# Designing a nanobody against a Paenibacillus helicase domain

The target is a UvrD-like helicase C-terminal domain-containing protein from Paenibacillus.

Target sequence: MALESPNEFIVLDTFFVQGRGFVFCTTLPEEYEGKISVYNELVFDNHEKYTVIAIERARSSIGLSRNIGILIRGDLKQDKSFYYKKKFKII

Starting nanobody, numbered sequentially along the chain: QVQLQESGGGLVQPGGSLRLSCAASGSIFDIHEVGWYRQTPGNQRELVATIVLQDLAIYADSLKGRFTISRENAENTVYLQMNSLKPEDTAIYYCKYVLSESRGELIDYWGQGTQVTVSS

The predicted pose of the binder on its target:
Amino acid sequence: MALESPNEFIVLDTFFVQGRGFVFCTTLPEEYEGKISVYNELVFDNHEKYTVIAIERARSSIGLSRNIGILIRGDLKQDKSFYYKKKFKII
Amino acid sequence: QVQLQESGGGLVQPGGSLRLSCAASGSIFDIHEVGWYRQTPGNQRELVATIVLQDLAIYADSLKGRFTISRENAENTVYLQMNSLKPEDTAIYYCKYVLSESRGELIDYWGQGTQVTVSS
């Protein structure tokens, strides 16, 4: 987890949210300074791609959390449990 | 070896409030997710609210800010404050704990369910 490159992420959970769709949850690497925006693409090692349509981020008393939820467009190609610990990049 | 005890359900009039609680005991370690799901007859359980990765709250869209999830780490208890209740909130509410075991796998634990009925 702490050993990922700045643009490599790991799925730590996946949810279906009624009325919104599927959300991948991840932790931003500690030195990650990039921006994740709507219409960026998640690209998994198996070449599956998903488009970002929203980002959720926790708040804390000292700032924004490194833990984020990424809402993606469309359905998953695998069962949501498949994605646990799978790596992806954002382009 | 995890035991979950849910409480706080019941019958309430529209517009009312309830606070659900779920206390976990036993071999509690590395809590990955703790939250609430609900189920109506003939349907699958759906997410209501969950806290994942210690601080990331995910809520169902239909709640529109009426529900608040919180947890008390020292006592391994999760709460769901439900305000402005509507008849469509009638369901069996289940708490869920997900623990990370030492080999990196996740283990799901579900409560027995508590009925919430919103009726005039």

Every structure and binding outcome here is a computed prediction, with nothing measured.

1. The first round changes S to E at position 100, in the nanobody's CDR3, and the predicted effect is positive. Serine has no stable contact, while the longer glutamate just brushes target Y84 and K85. A negative charge near that lysine may help, though the contact is tenuous. E100 is carried forward.

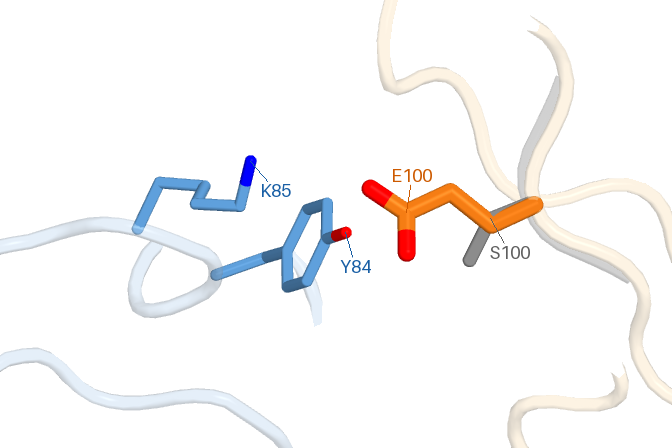
S to E at position 100 beside target Y84 and K85, with the old side chain gray, the new one orange and target residues blue. Each close-up shows one of several predicted models, with close polar atoms joined by dashes; a bond that most other predictions lack is treated as absent in the text.

2. Changing H to N at position 32, in CDR1, scores far below the best design so far. Histidine rests against target L12 and hydrogen-bonds to its backbone and to D13, whereas asparagine only grazes both in this design. Losing those bonds probably outweighs a new one between binder E100 and target Y84. H32 stays.

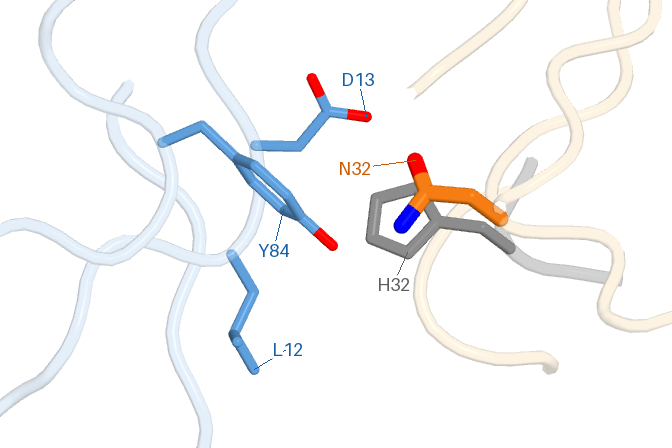
H to N at position 32, with target L12, D13 and Y84.

3. Next comes L to Y at position 56, in CDR2, with a strongly negative predicted effect. Leucine nestles against target C25, N67 and I68. With tyrosine the nanobody cannot be placed reliably, so crowding by the larger ring is only a guess. L56 stays.

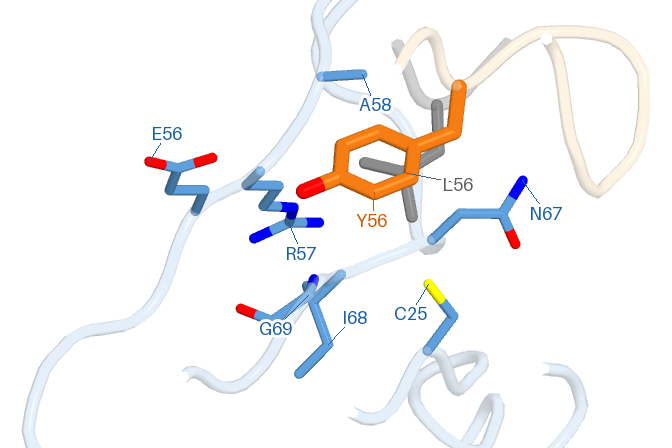
L to Y at position 56, with target C25, N67 and I68.

4. This round makes two CDR1 changes, F to S at position 29 and E to R at position 33, and scores above the best design so far. Neither residue at 29 holds a contact. E33 lies against target F15 but puts a negative charge beside target D13; arginine keeps the F15 contact and forms a salt bridge with D13. Framework residues E46 and L47 also reach target Q18 and V17, while binder L56 leaves C25. Relieving the repulsion is a plausible explanation, but the pair shares the credit, and both are carried forward.

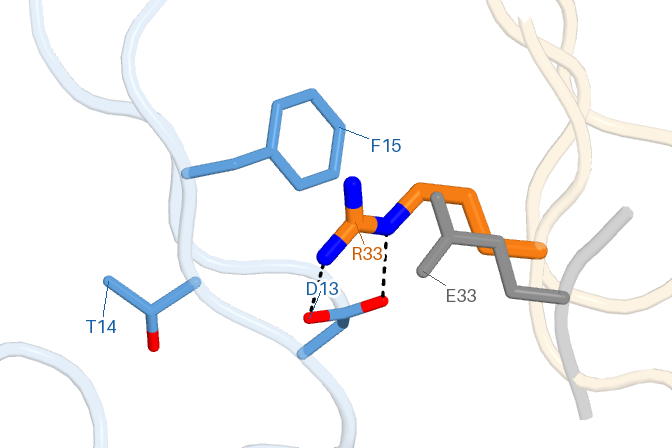
E to R at position 33, with target D13, T14 and F15.

5. With R to I at position 33, the design scores far below the best so far. No trustworthy binding arrangement emerges. Isoleucine is short and uncharged, so it cannot replace arginine's salt bridge to target D13, which may be the cause. R33 stays.

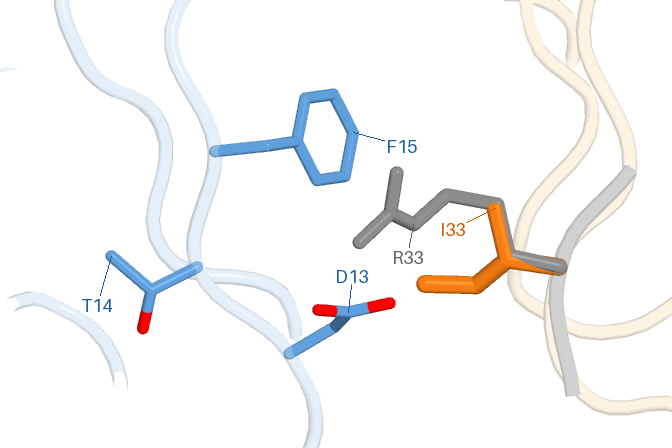
R to I at position 33, laid onto the earlier design's pose, with target D13, T14 and F15.

6. Changing L to H at position 106, in CDR3, scores about level with the best design so far. Both side chains lean on target Y84, and histidine adds a hydrogen bond to it. Elsewhere, binder L56 regains target C25 and binder H32 loses its packing with L12. An extra hydrogen bond need not bring a net gain. L106 stays.

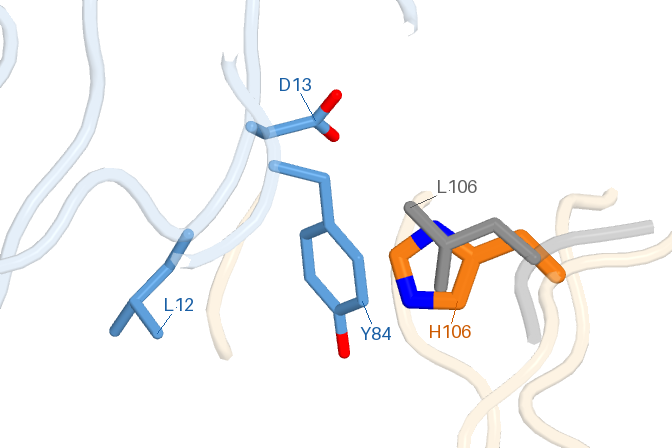
L to H at position 106, with target L12, D13 and Y84.

7. For Y to F at position 59, in CDR2, the predicted effect is neutral. This residue hydrogen-bonds to target R20 through its own backbone, so the bond survives removal of the side-chain hydroxyl. Y59 stays.

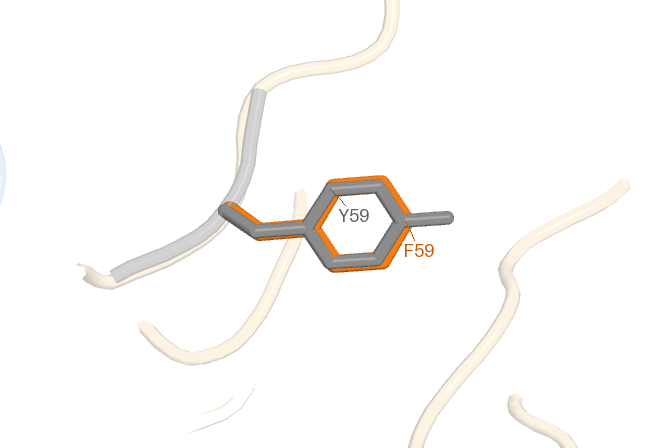
Y to F at position 59, with no target residue near enough to be drawn.

8. Combining R to N at position 33 with L to F at position 56 has a strongly negative predicted effect. N33 still meets target F15, but a hydrogen bond replaces the salt bridge to D13. L56 now lies along target E56, R57, A58, N67 and I68; phenylalanine keeps only A58 and I68 and adds C25 and G69. Binder H32 also loses packing with L12 and D13. This round cannot separate the two changes, and neither is kept.

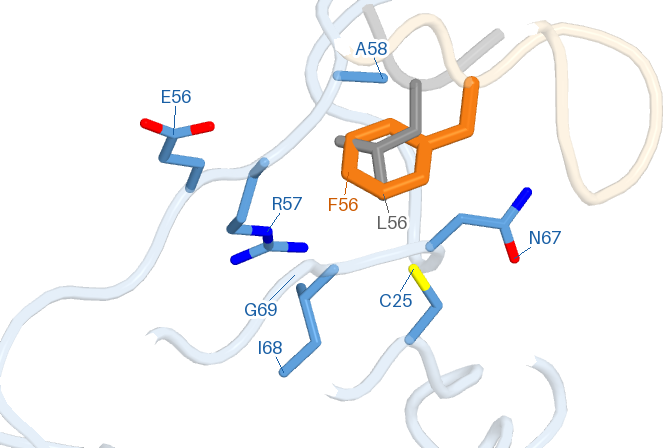
L to F at position 56, with target C25, A58, I68 and G69.

9. Changing L to F at position 53, in CDR2, leaves the design scoring about the same. The ring covers the same target residues as leucine, L12, C25, T26 and N67, although the backbone hydrogen bond to N67 disappears. This patch appears to accept either large hydrophobic side chain. L53 stays.

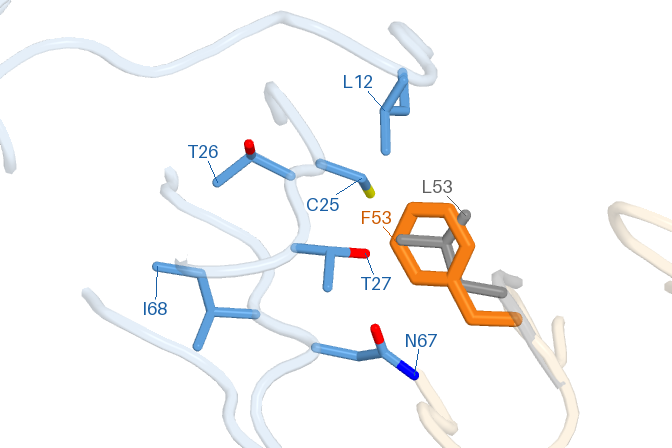
L to F at position 53, with target L12, C25, T26 and N67.

10. The change of L to A at position 56 scores far below the best design so far. Of leucine's partners on the target, alanine reaches only N67, and binder H32 loses its hydrogen bond to D13. A methyl group seems too small to fill the site. L56 stays.

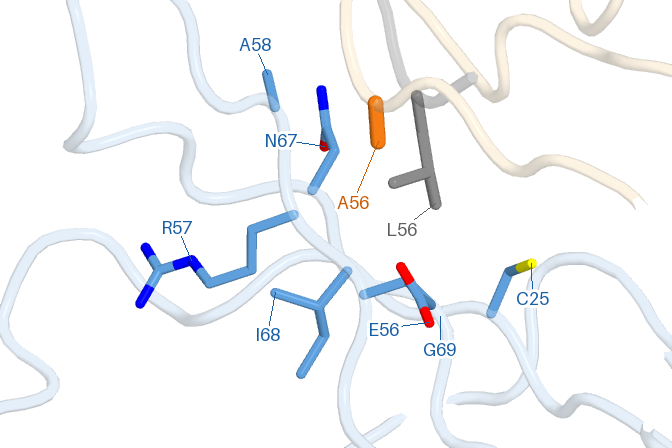
L to A at position 56, with target E56, R57, A58, N67 and I68.

11. For I to T at position 58, in CDR2, the predicted effect is strongly negative. Threonine keeps isoleucine's contacts with target F15 and V17 and adds a hydrogen bond to target E56. However, binder H32 and Y59 lose their bonds to D13 and R20. A smaller, polar residue probably sits less well on this hydrophobic surface. I58 stays.

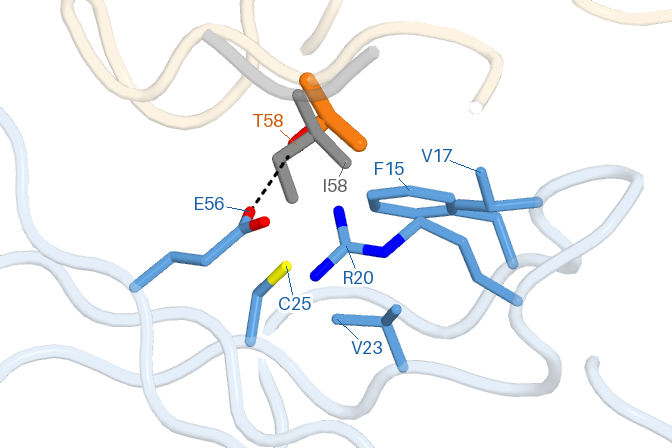
I to T at position 58, with target F15, V17, R20 and E56.

12. Changing L to Q at position 53 scores below the best design so far. Glutamine keeps touching target N67 but gives up L12, C25, T26 and the backbone hydrogen bond, and binder H32 loses its bond to D13. The polar amide is likely a poor match for a patch that suits leucine and phenylalanine. L53 stays.

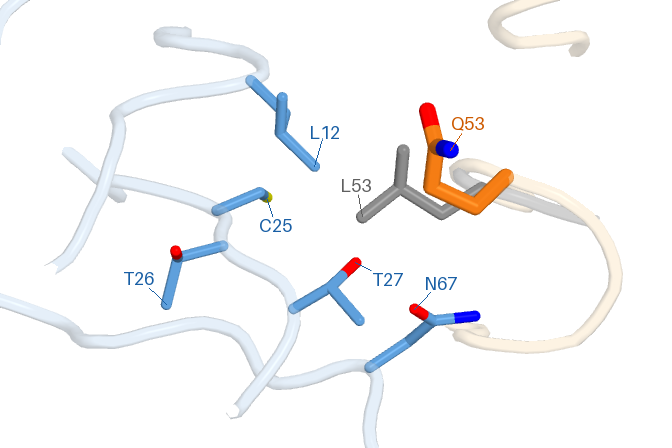
L to Q at position 53, with target L12, C25, T26 and N67.

13. With L to V at position 53, the predicted effect is strongly negative. Valine retains target L12, N67 and the backbone bond but falls short of C25 and T26. Reach therefore seems to matter as well as hydrophobicity, though the contacts do not explain why valine fares worse than glutamine. L53 stays.

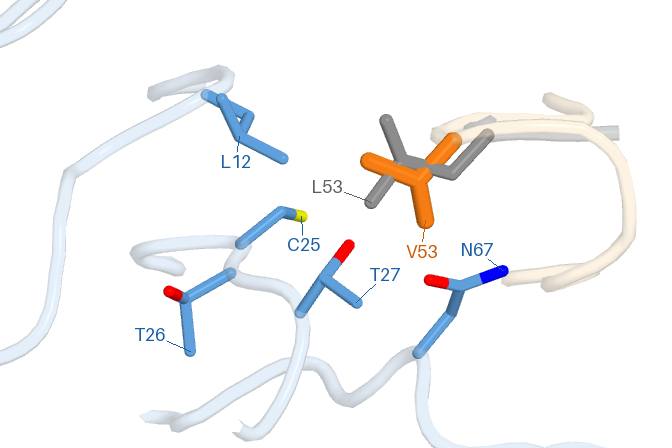
L to V at position 53, with target L12, C25, T26 and N67.

14. Made alone, L to F at position 56 scores far below the best design so far. The ring trades target R57 for G69, while binder H32 loses its packing with L12 and its bond to D13. The added bulk may shift the whole nanobody. This change alone could account for the drop in round 8. L56 stays.

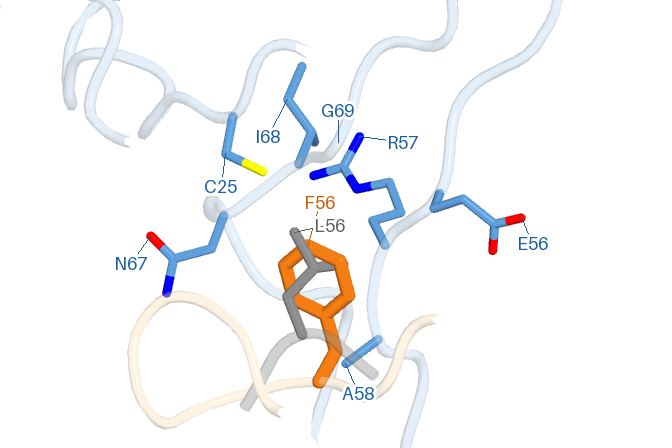
L to F at position 56, with target R57, A58, I68 and G69.

15. Changing R to F at position 33 has a strongly negative predicted effect. Phenylalanine still lies against target F15 but cannot form the salt bridge with D13, and binder H32 and V52 also lose contacts with that aspartate. Packing with F15 is apparently not enough. R33 stays.

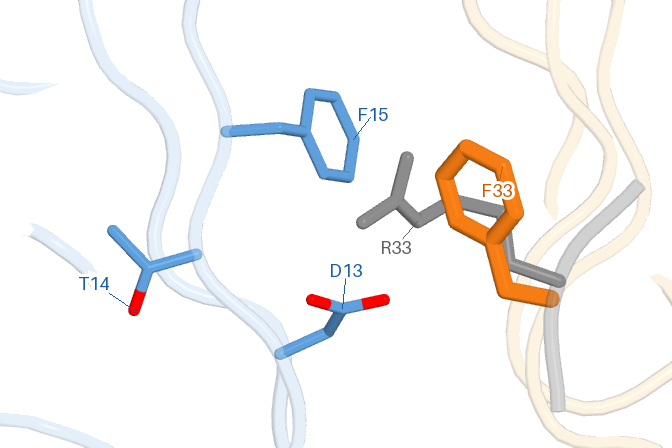
R to F at position 33, with target D13, T14 and F15.

16. The change of T to L at position 50, in CDR2, scores far below the best design so far. Both residues touch target F15, but with leucine, binder L47 loses that ring, H32 its bond to D13 and L56 its contact with N67. The larger side chain may wedge the surfaces apart. T50 stays.

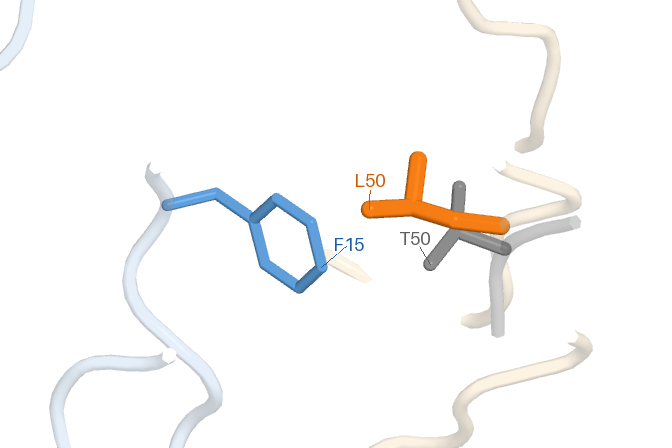
T to L at position 50, with target F15.

17. This round repeats L to Y at position 56, now alongside S29 and R33, and the predicted effect is strongly negative. Again the nanobody has no dependable placement. With both aromatic residues and alanine faring badly, the site near target I68 seems to need leucine's intermediate size. L56 stays.

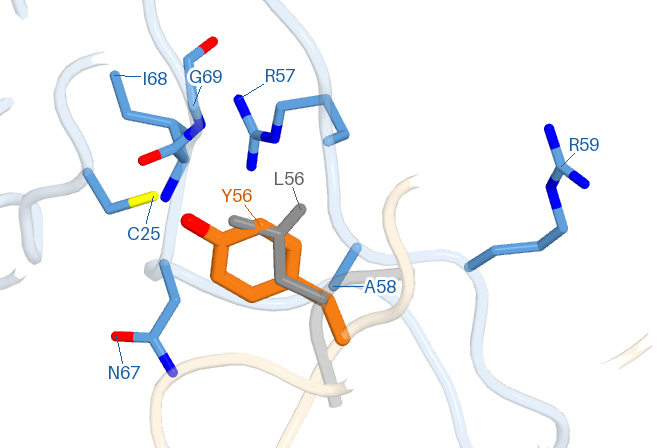
L to Y at position 56, with target R57, A58, N67 and I68.

18. H to N at position 32 also returns, and it scores above the best design so far. Asparagine gives up histidine's packing but this time keeps the hydrogen bonds to target D13 and the L12 backbone. Binder E100 gains a salt bridge with target K85, while L56 loses N67. Only positions 29 and 33 differ from round 2, so perhaps R33 now holds the loop where asparagine can make its bonds. A change's value can depend on its neighbours. N32 is carried forward.

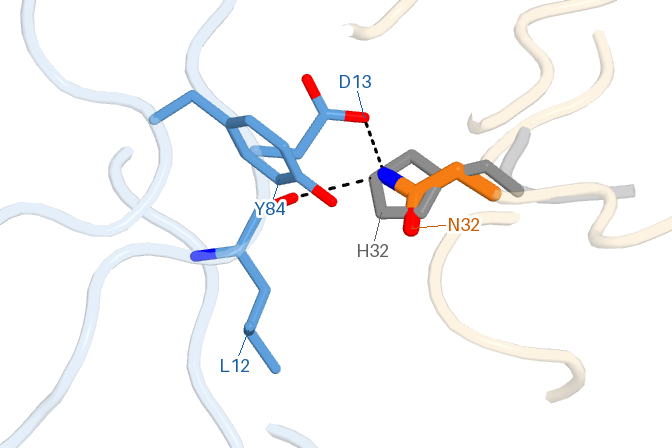
H to N at position 32, with target L12, D13 and Y84.

19. Changing R to K at position 33 has a negative predicted effect. Lysine preserves the salt bridge to target D13 but loses F15, and binder N32 loses its bond to D13. Arginine's flat guanidinium group may serve both the aspartate and the aromatic ring better than lysine's amine. R33 stays.

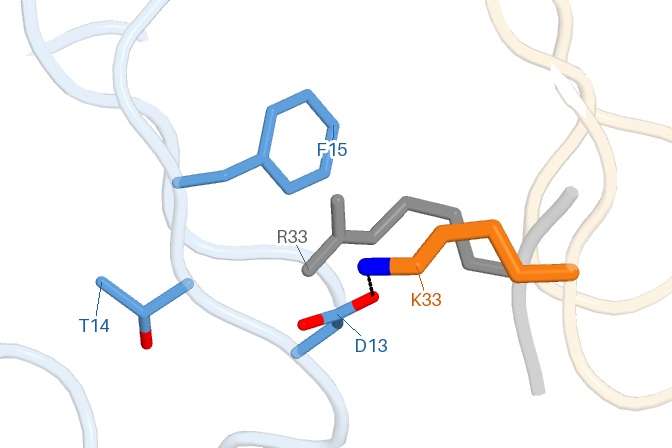
R to K at position 33, with target D13, T14 and F15.

The best design overall comes from round 18 and carries S29, N32, R33 and E100. It scores far above the starting nanobody, and its interface is predicted with confidence.

Final sequence: QVQLQESGGGLVQPGGSLRLSCAASGSISDINRVGWYRQTPGNQRELVATIVLQDLAIYADSLKGRFTISRENAENTVYLQMNSLKPEDTAIYYCKYVLEESRGELIDYWGQGTQVTVSS

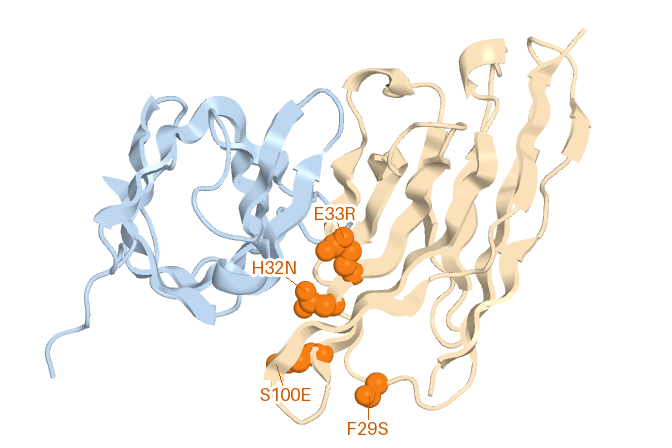
The final complex, with the target pale blue, the nanobody pale orange and side chains that differ from the start as orange spheres.

The predictions favor a binder that engages target D13 and F15 together. Arginine at binder position 33 does both, and asparagine at 32 adds hydrogen bonds to D13 and the L12 backbone, though it helps only in the design with S29 and R33.

In CDR2, they favor closely fitted side chains: threonine at 50 against target F15, leucine or phenylalanine at 53 reaching C25 and T26, leucine at 56 beside I68, and isoleucine at 58 over F15 and V17. Binder D55 supplies hydrogen bonds to target S65 and N67, but is never varied. In CDR3, glutamate at 100 suits target Y84 and K85. Position 106 tolerates histidine, and 59 tolerates phenylalanine.

The predictions argue against replacing R33, even with lysine, against short or polar residues at 53, rings or alanine at 56, threonine at 58 and leucine at 50. Many of these changes also break the bond between binder position 32 and target D13, so each is best judged across the whole interface.